# Designing a minibinder for thioredoxin

The target is thioredoxin: MTNIPVDATAFTVFDMRELSAASFDAGLAEAGDALAVVFFWGLDCFNCEIAKKAMLAQPDAIRALGLKWFHSNVYEHRELGRRFMLHGVPTWFFFHRGKRLGRATGWHGLGQFQAAVAAARDKIRAANASGAASSHGSGANSDESSAD

The starting minibinder is: MEKLFIEFEGRKFVVFIEKKPNRAELTVLNLKTGILRKYFIFPDPDEDLEDDIRMMMSVHKDEILAD

The predicted pose of the binder on its target:
């Protein structure tokens, strides 16, 4: 019995697909060209449930972000915790075409989450502009960026 | 309760370790400031636990070293 019940309503309302360690890459690839977000959470996580409630309080604002949503219980999929160096939940990772764009650690309100999404979209636009500028130059190496 | 003394970036910490079935929960005490911070890691039983802790501290270096 957990001390903090898991509320799965946000997973249904926002059409979040569950990813396991085994299904992660193949499942993520189903996002195609969309900006994907993976919500990492765990059992007995008060702040995970707070984040869910905050999202459910403003569902139109969440849907307007245009994200392809996934989620994973990192306590059940520890291989993902090691792979992504997850040291706390909730944490959101942003991906485009399988490439990691960044993370948001902890829930710090809808405004900061919206800013994290905008930053991820800026990276997609920059990568598209670099690719569209022709093959004359090599693509810039971009480091992984970490959220705060 | 298991604990480790760790010197990191020239500063001294005590890391308290609570092992769970699927993770190790860490409480990192900065011995100079008294600030406690909580993290978790997913240790590999074939690896040195201290190495995993030091990696976590490196990832969160700015937070951990903050006064």
């Amino acid at each position: 019995m957990t001390n903090i019940p898991v509320d799965a309503t946000a997973f249904t309302v926002f059409d979040m697909r569950e990813l396991s360690a085994a299904s992660f890459d193949a499942g993520l690839a189903e996002a195609g060209d969309a900006l994907a977000v993976v919500f990492f959470w765990g059992l007995d996580c008060f702040n995970c449930e707070i984040a869910k409630k905050a999202m459910l309080a403003q569902p139109d604002a969440i849907r307007a972000l245009g994200l392809k949503w996934f989620h994973s219980n990192v306590y059940e999929h520890r291989e993902l915790g090691r792979r992504f160096m997850l040291h706390g939940v909730p944490t959101w990772f942003f991906f485009h075409r399988g490439k990691r764009l960044g993370r948001a650690t902890g829930w710090h309100g809808l405004g900061q989450f919206q800013a994290a999404v905008a930053a991820a979209r800026d990276k997609i636009r920059a990568a598209n502009a670099s690719g569209a500028a022709s093959s004359h130059g090599s693509g810039a190496n971009s480091d992984e960026s970490s959220a705060d | 309760m298991e604990k480790l003394f760790i010197e990191f970036e020239g500063r001294k910490f005590v890391v308290f370790i609570e092992k769970k079935p699927n993770r190790a929960e860490l409480t990192v005490l900065n011995l100079k400031t008294g600030i406690l911070r909580k993290y978790f890691i997913f240790p590999d039983p074939d690896e040195d636990l201290e190495d995993d802790i030091r990696m976590m501290m490196s990832v969160h270096k700015d937070e951990i070293l903050a006064d």

All structures and effects on binding described here are computed predictions, with no laboratory measurement behind them.

## The binder's loops and neighboring side chains

Round 1 makes the mutations N22M/E47R, and predicted binding is reduced. In the starting binder, Asn22 rests against target Tyr75 and hydrogen bonds to its backbone, while Glu47, in another loop, forms a salt bridge with target Arg82. Methionine lacks asparagine's polar amide, and arginine would bring a positive charge toward another one. Either could hurt, but the variant cannot be placed reliably on the target, so its contacts are unknown.

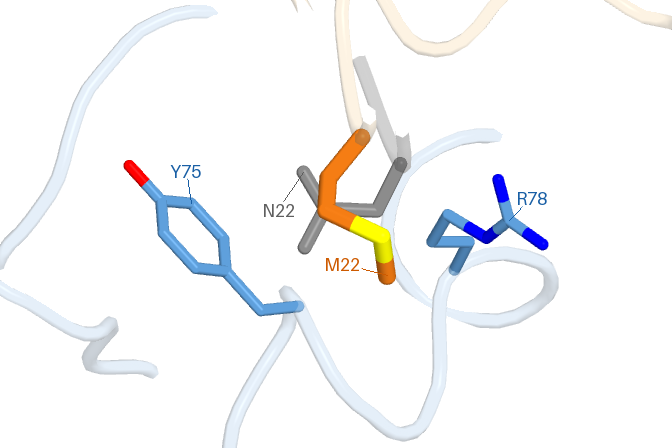
N22M near target Tyr75 and Arg78, with the old side chain in gray, the new one in orange and target residues in blue. Here and below, any dashes link polar atoms that lie close in one sampled model; a bond that most other predictions lack is treated as absent in the text.

In round 2, F42W makes predicted affinity fall sharply. The binder's loop residue Phe42 nestles among target Val74, Arg78, Gly81, Arg82 and Leu86, and its backbone hydrogen bonds to Arg82. Tryptophan is also aromatic, yet gives no dependable bound structure. Its larger ring system may not fit this space.

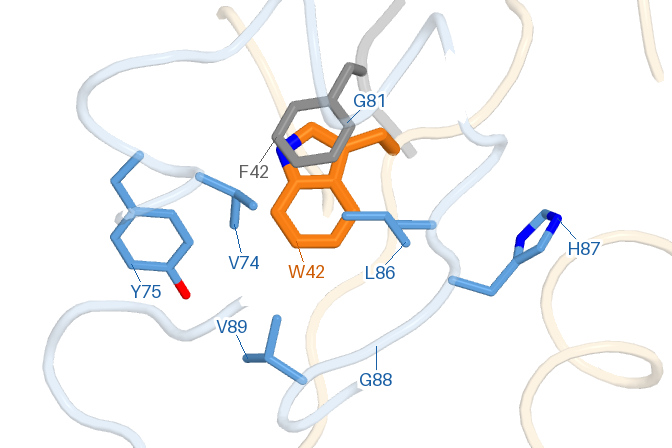
F42W with target Val74, Tyr75, Gly81 and Leu86 through Val89.

Round 3 tries E47D/V59S, which is predicted to impair binding. Aspartate keeps the charge of binder Glu47 but has less reach toward target Arg82. On the binder's helix, serine replaces the nonpolar Val59 that leans on target His87. The new arrangement is uncertain, and the two effects cannot be separated.

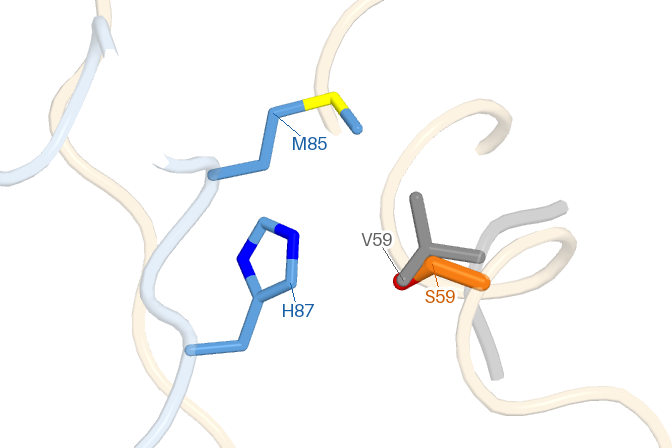
V59S beside target Met85 and His87.

With F40L/M55E in round 4, predicted binding is greatly reduced. Phe40, on the binder's fourth strand, lies against target Tyr75 and the loop from Leu86 to Val89, sharing a backbone hydrogen bond with His87. Binder Met55, on the helix, touches target Met85. No clear binding mode emerges, perhaps because leucine lacks the broad, flat ring, or because glutamate puts a charge into a nonpolar contact.

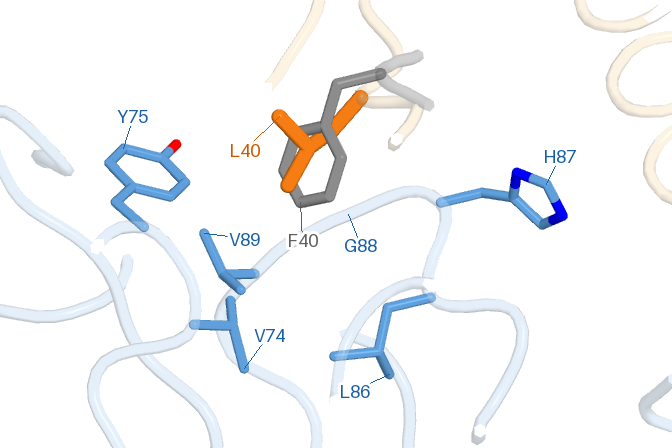
F40L with target Val74, Tyr75 and Leu86 through Val89.

Round 5 brings F42H/D44E, and predicted affinity falls steeply. The binder's loop residue Asp44 only grazes target Arg82, whereas Phe42 is closely engaged. That makes the smaller, more polar histidine the likelier cause, though the pair yields no trustworthy complex to inspect. The starting design is still the running best.

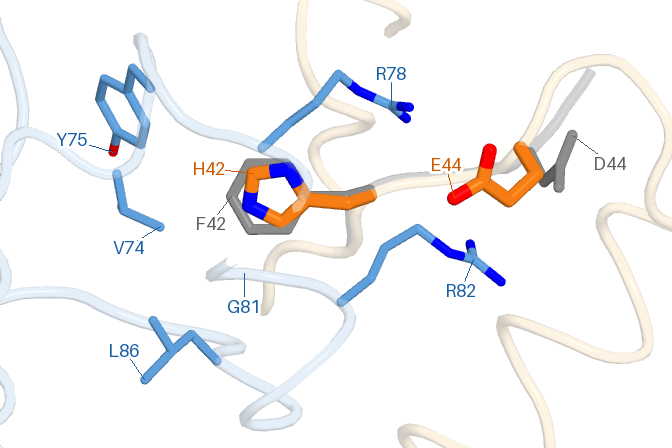
F42H/D44E overlaid on the earlier design's pose, near target Val74, Arg78, Gly81 and Arg82.

## The helix and strand facing target His87

Round 6 introduces H60E, and predicted binding is improved. His60, on the binder's helix, sits against target His87 and hydrogen bonds to it. Glutamate preserves both interactions and adds a salt bridge to target Arg103. A negatively charged hydrogen bond acceptor seems to suit this neighborhood, and the Glu60 variant becomes the running best.

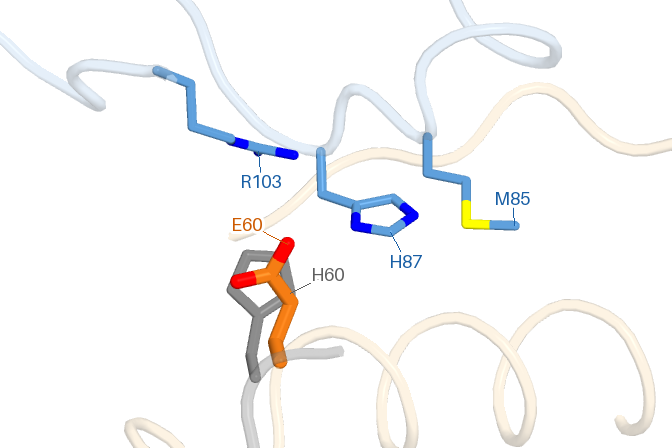
H60E with target Met85, His87 and Arg103.

R23L/F40V, in round 7, is predicted to impair binding severely. Arg23, on the binder's third strand, and Phe40 both lie against target Tyr75, so the pair disturbs a shared patch. Valine is probably too small to span that tyrosine and the His87 loop, but the variant's position is unresolved and losing Arg23 may also matter.

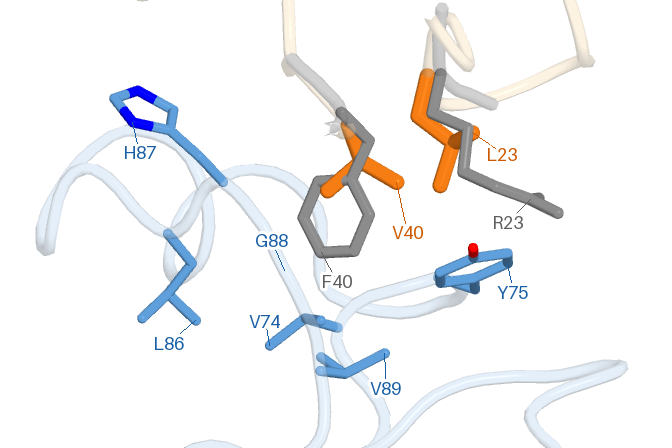
R23L/F40V with target Val74, Tyr75 and Leu86 through Val89.

Round 8 combines N22M/F40R, and predicted affinity drops far below that of the running best. The binder gives up the Asn22 amide beside target Tyr75, and a flexible, charged chain replaces the Phe40 ring. Burying that charge would plausibly be costly, although there is no reliable complex to confirm it.

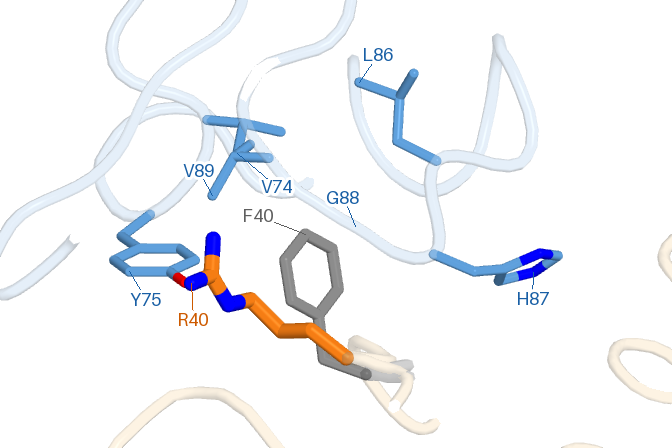
F40R overlaid on the earlier design's pose, with target Val74, Tyr75 and Leu86 through Val89.

In round 9, the mutations are E18K/D52E, and predicted affinity rises. Binder position 18, on the second strand, has no lasting contact with the target before or after. Position 52, on the helix, forms a salt bridge with target Arg82 in both designs. The longer glutamate might reach it more comfortably, but the contacts do not explain the gain or say which mutation supplies it. Both are carried forward.

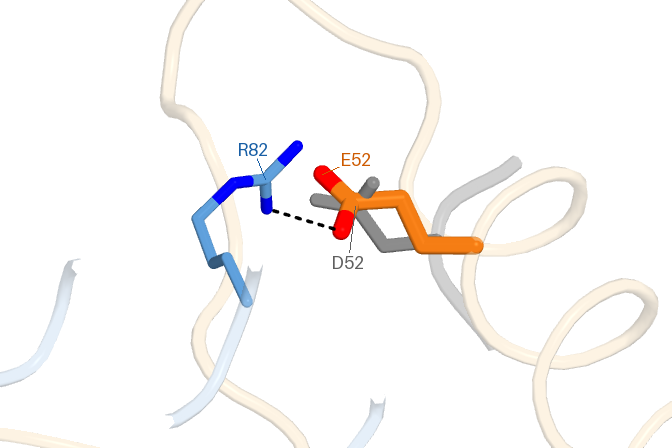
D52E beside target Arg82.

Round 10 tests M56Q alone, and predicted binding is strongly reduced. Met56, on the binder's helix, presses against target His87. Glutamine is similar in length but ends in a polar amide, and with it the binder finds no convincing placement. This suggests that the contact depends on a nonpolar surface.

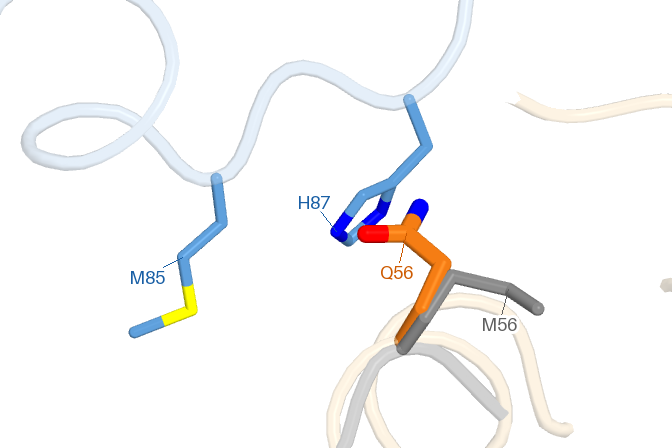
M56Q overlaid on the earlier design's pose, near target Met85 and His87.

For P43R/E60D in round 11, the result is a large fall in predicted affinity. The backbone of binder Pro43 hydrogen bonds to target Arg78, and arginine could loosen that loop while repelling its partner. Aspartate at binder position 60 may fall short of target His87 and Arg103. Both ideas remain guesses, as the bound geometry is uncertain.

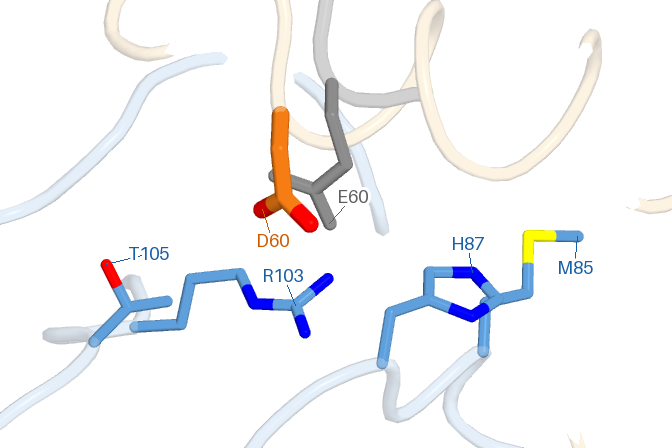
E60D with target Met85, His87, Arg103 and Thr105.

Round 12 restores the original histidine with E60H, and predicted binding is reduced. Binder His60 still touches and hydrogen bonds to target His87, but the salt bridge to Arg103 is gone. Binder Glu47 regains its bridge to target Arg82, which the running best lacks, apparently without making up the difference. Glu60 stays.

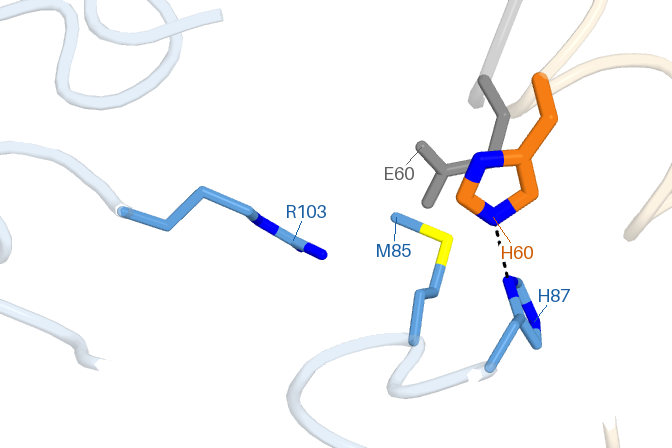
E60H with target Met85, His87 and Arg103.

Round 13 applies F40L/E60H, and predicted affinity falls a long way. E60H alone causes a smaller loss and leaves a well-defined complex, whereas this pair does not. The extra damage therefore points to F40L: against target Tyr75 and the His87 loop, being hydrophobic seems insufficient without phenylalanine's size and shape.

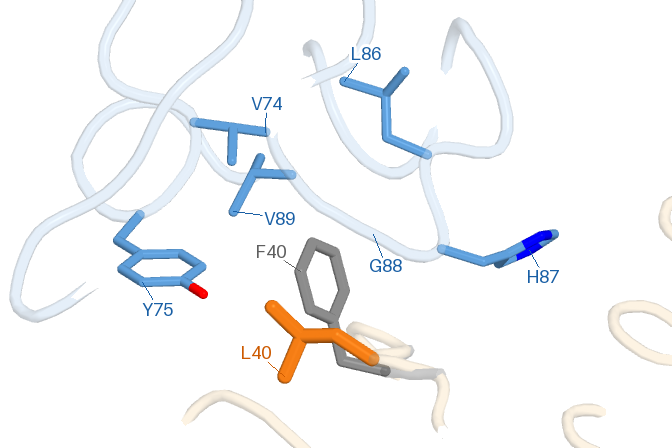
F40L overlaid on the earlier design's pose, with target Val74, Tyr75 and Leu86 through Val89.

## Around target Arg78 and Arg82

In round 14, F42Y/E52D is predicted to impair binding greatly. In the running best, Phe42 fits against target Val74, Tyr75, Arg78, Gly81 and Arg82, with backbone hydrogen bonds to the arginines. The variant has no well-defined pose. Since binder Asp52 bridges to target Arg82 in earlier designs, just as Glu52 does, suspicion falls mainly on tyrosine's hydroxyl, which may lack room or a partner.

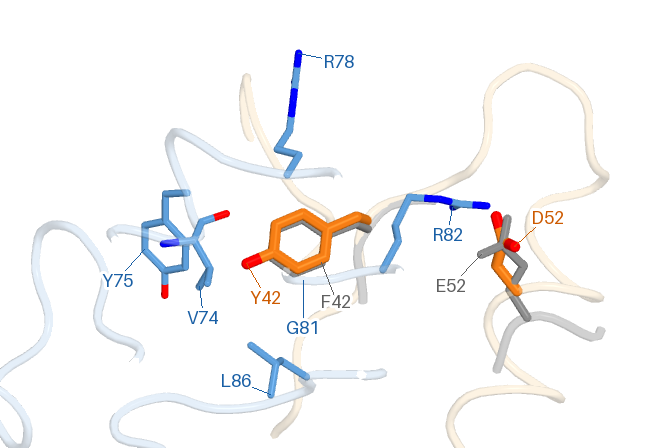
F42Y/E52D with target Val74, Tyr75, Arg78, Gly81, Arg82 and Leu86.

Round 15 makes D44E/M55R, and predicted binding is improved. Where binder Asp44 only brushes target Arg82, Glu44 lies along it and forms salt bridges with both Arg78 and Arg82. The bridge from binder Glu47 to Arg82 also returns. Binder Met55 has no steady target contact by this stage, and its replacement puts a positive charge near Arg82, which is normally unfavorable.

Glutamate's longer reach is thus the more plausible source of the gain, though neither mutation is tested alone. It also strengthens the case against His42 in round 5, which included D44E. Both Glu44 and Arg55 join the running best.

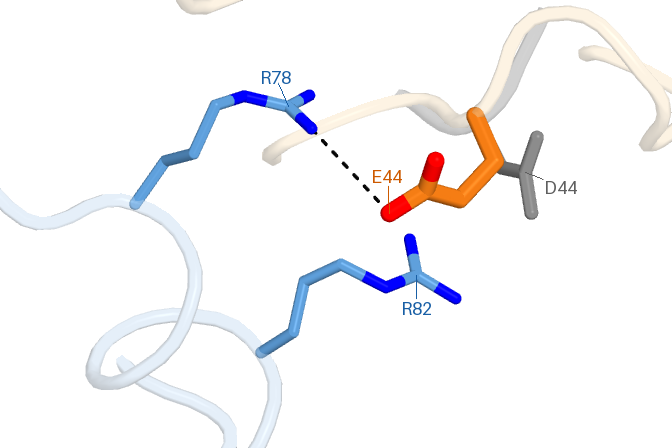
D44E beside target Arg78 and Arg82.

## Binder position 60 and target His87

Round 16 tries E60H in this new background, and predicted affinity falls. Glutamate and histidine each touch and hydrogen bond to target His87, and here neither bridges to Arg103. The contacts do not account for the loss, so that salt bridge is unlikely to be the whole reason glutamate is preferred. Glu60 is kept.

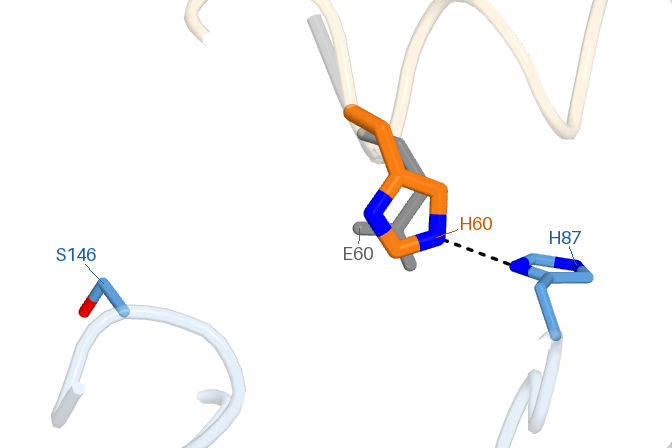
E60H with target His87 and Ser146.

## The whole interface

The best design overall comes from round 15 and carries E18K/D44E/D52E/M55R/H60E. Its predicted binding is greatly improved over the start, and its interface is modelled with confidence.

Its sequence is: MEKLFIEFEGRKFVVFIKKKPNRAELTVLNLKTGILRKYFIFPEPDEDLEDEIRRMMSVEKDEILAD

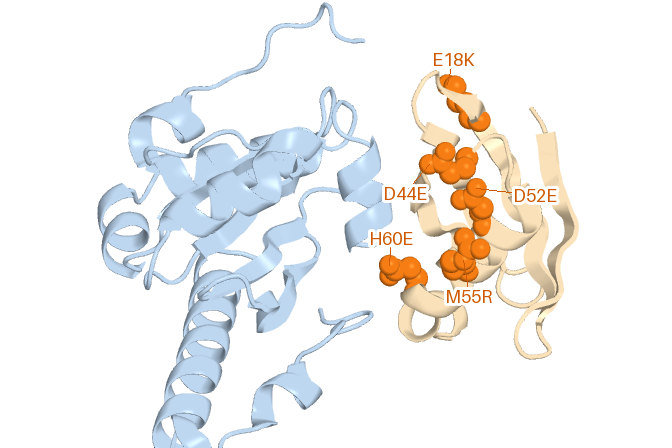
The final complex, with the target in pale blue, the binder in pale orange and side chains that differ from the start as orange spheres.

Against this face of thioredoxin, the predictions favor phenylalanine at binder positions 40 and 42. Phe40 covers target Tyr75 and the His87 loop, while Phe42 fits against Val74 and the helix bearing Arg78 and Arg82. Every variant that replaces either ring suffers a large predicted loss, even with another aromatic, although only F42W is tried alone.

Around target His87, they favor a nonpolar methionine at binder position 56 over glutamine, and glutamate at 60 over histidine. Keeping binder Val59 there, along with Asn22 and Arg23 by target Tyr75 and Pro43 by Arg78, looks prudent, but that evidence comes from paired mutations.

Toward target Arg78 and Arg82, the favored design offers glutamates at binder positions 44, 47 and 52, again on paired evidence, and it accommodates Arg55 nearby. In short, the predictions favor acids long enough to reach the target's arginines, and they disfavor resizing the phenylalanines or adding polarity to the nonpolar contacts around His87.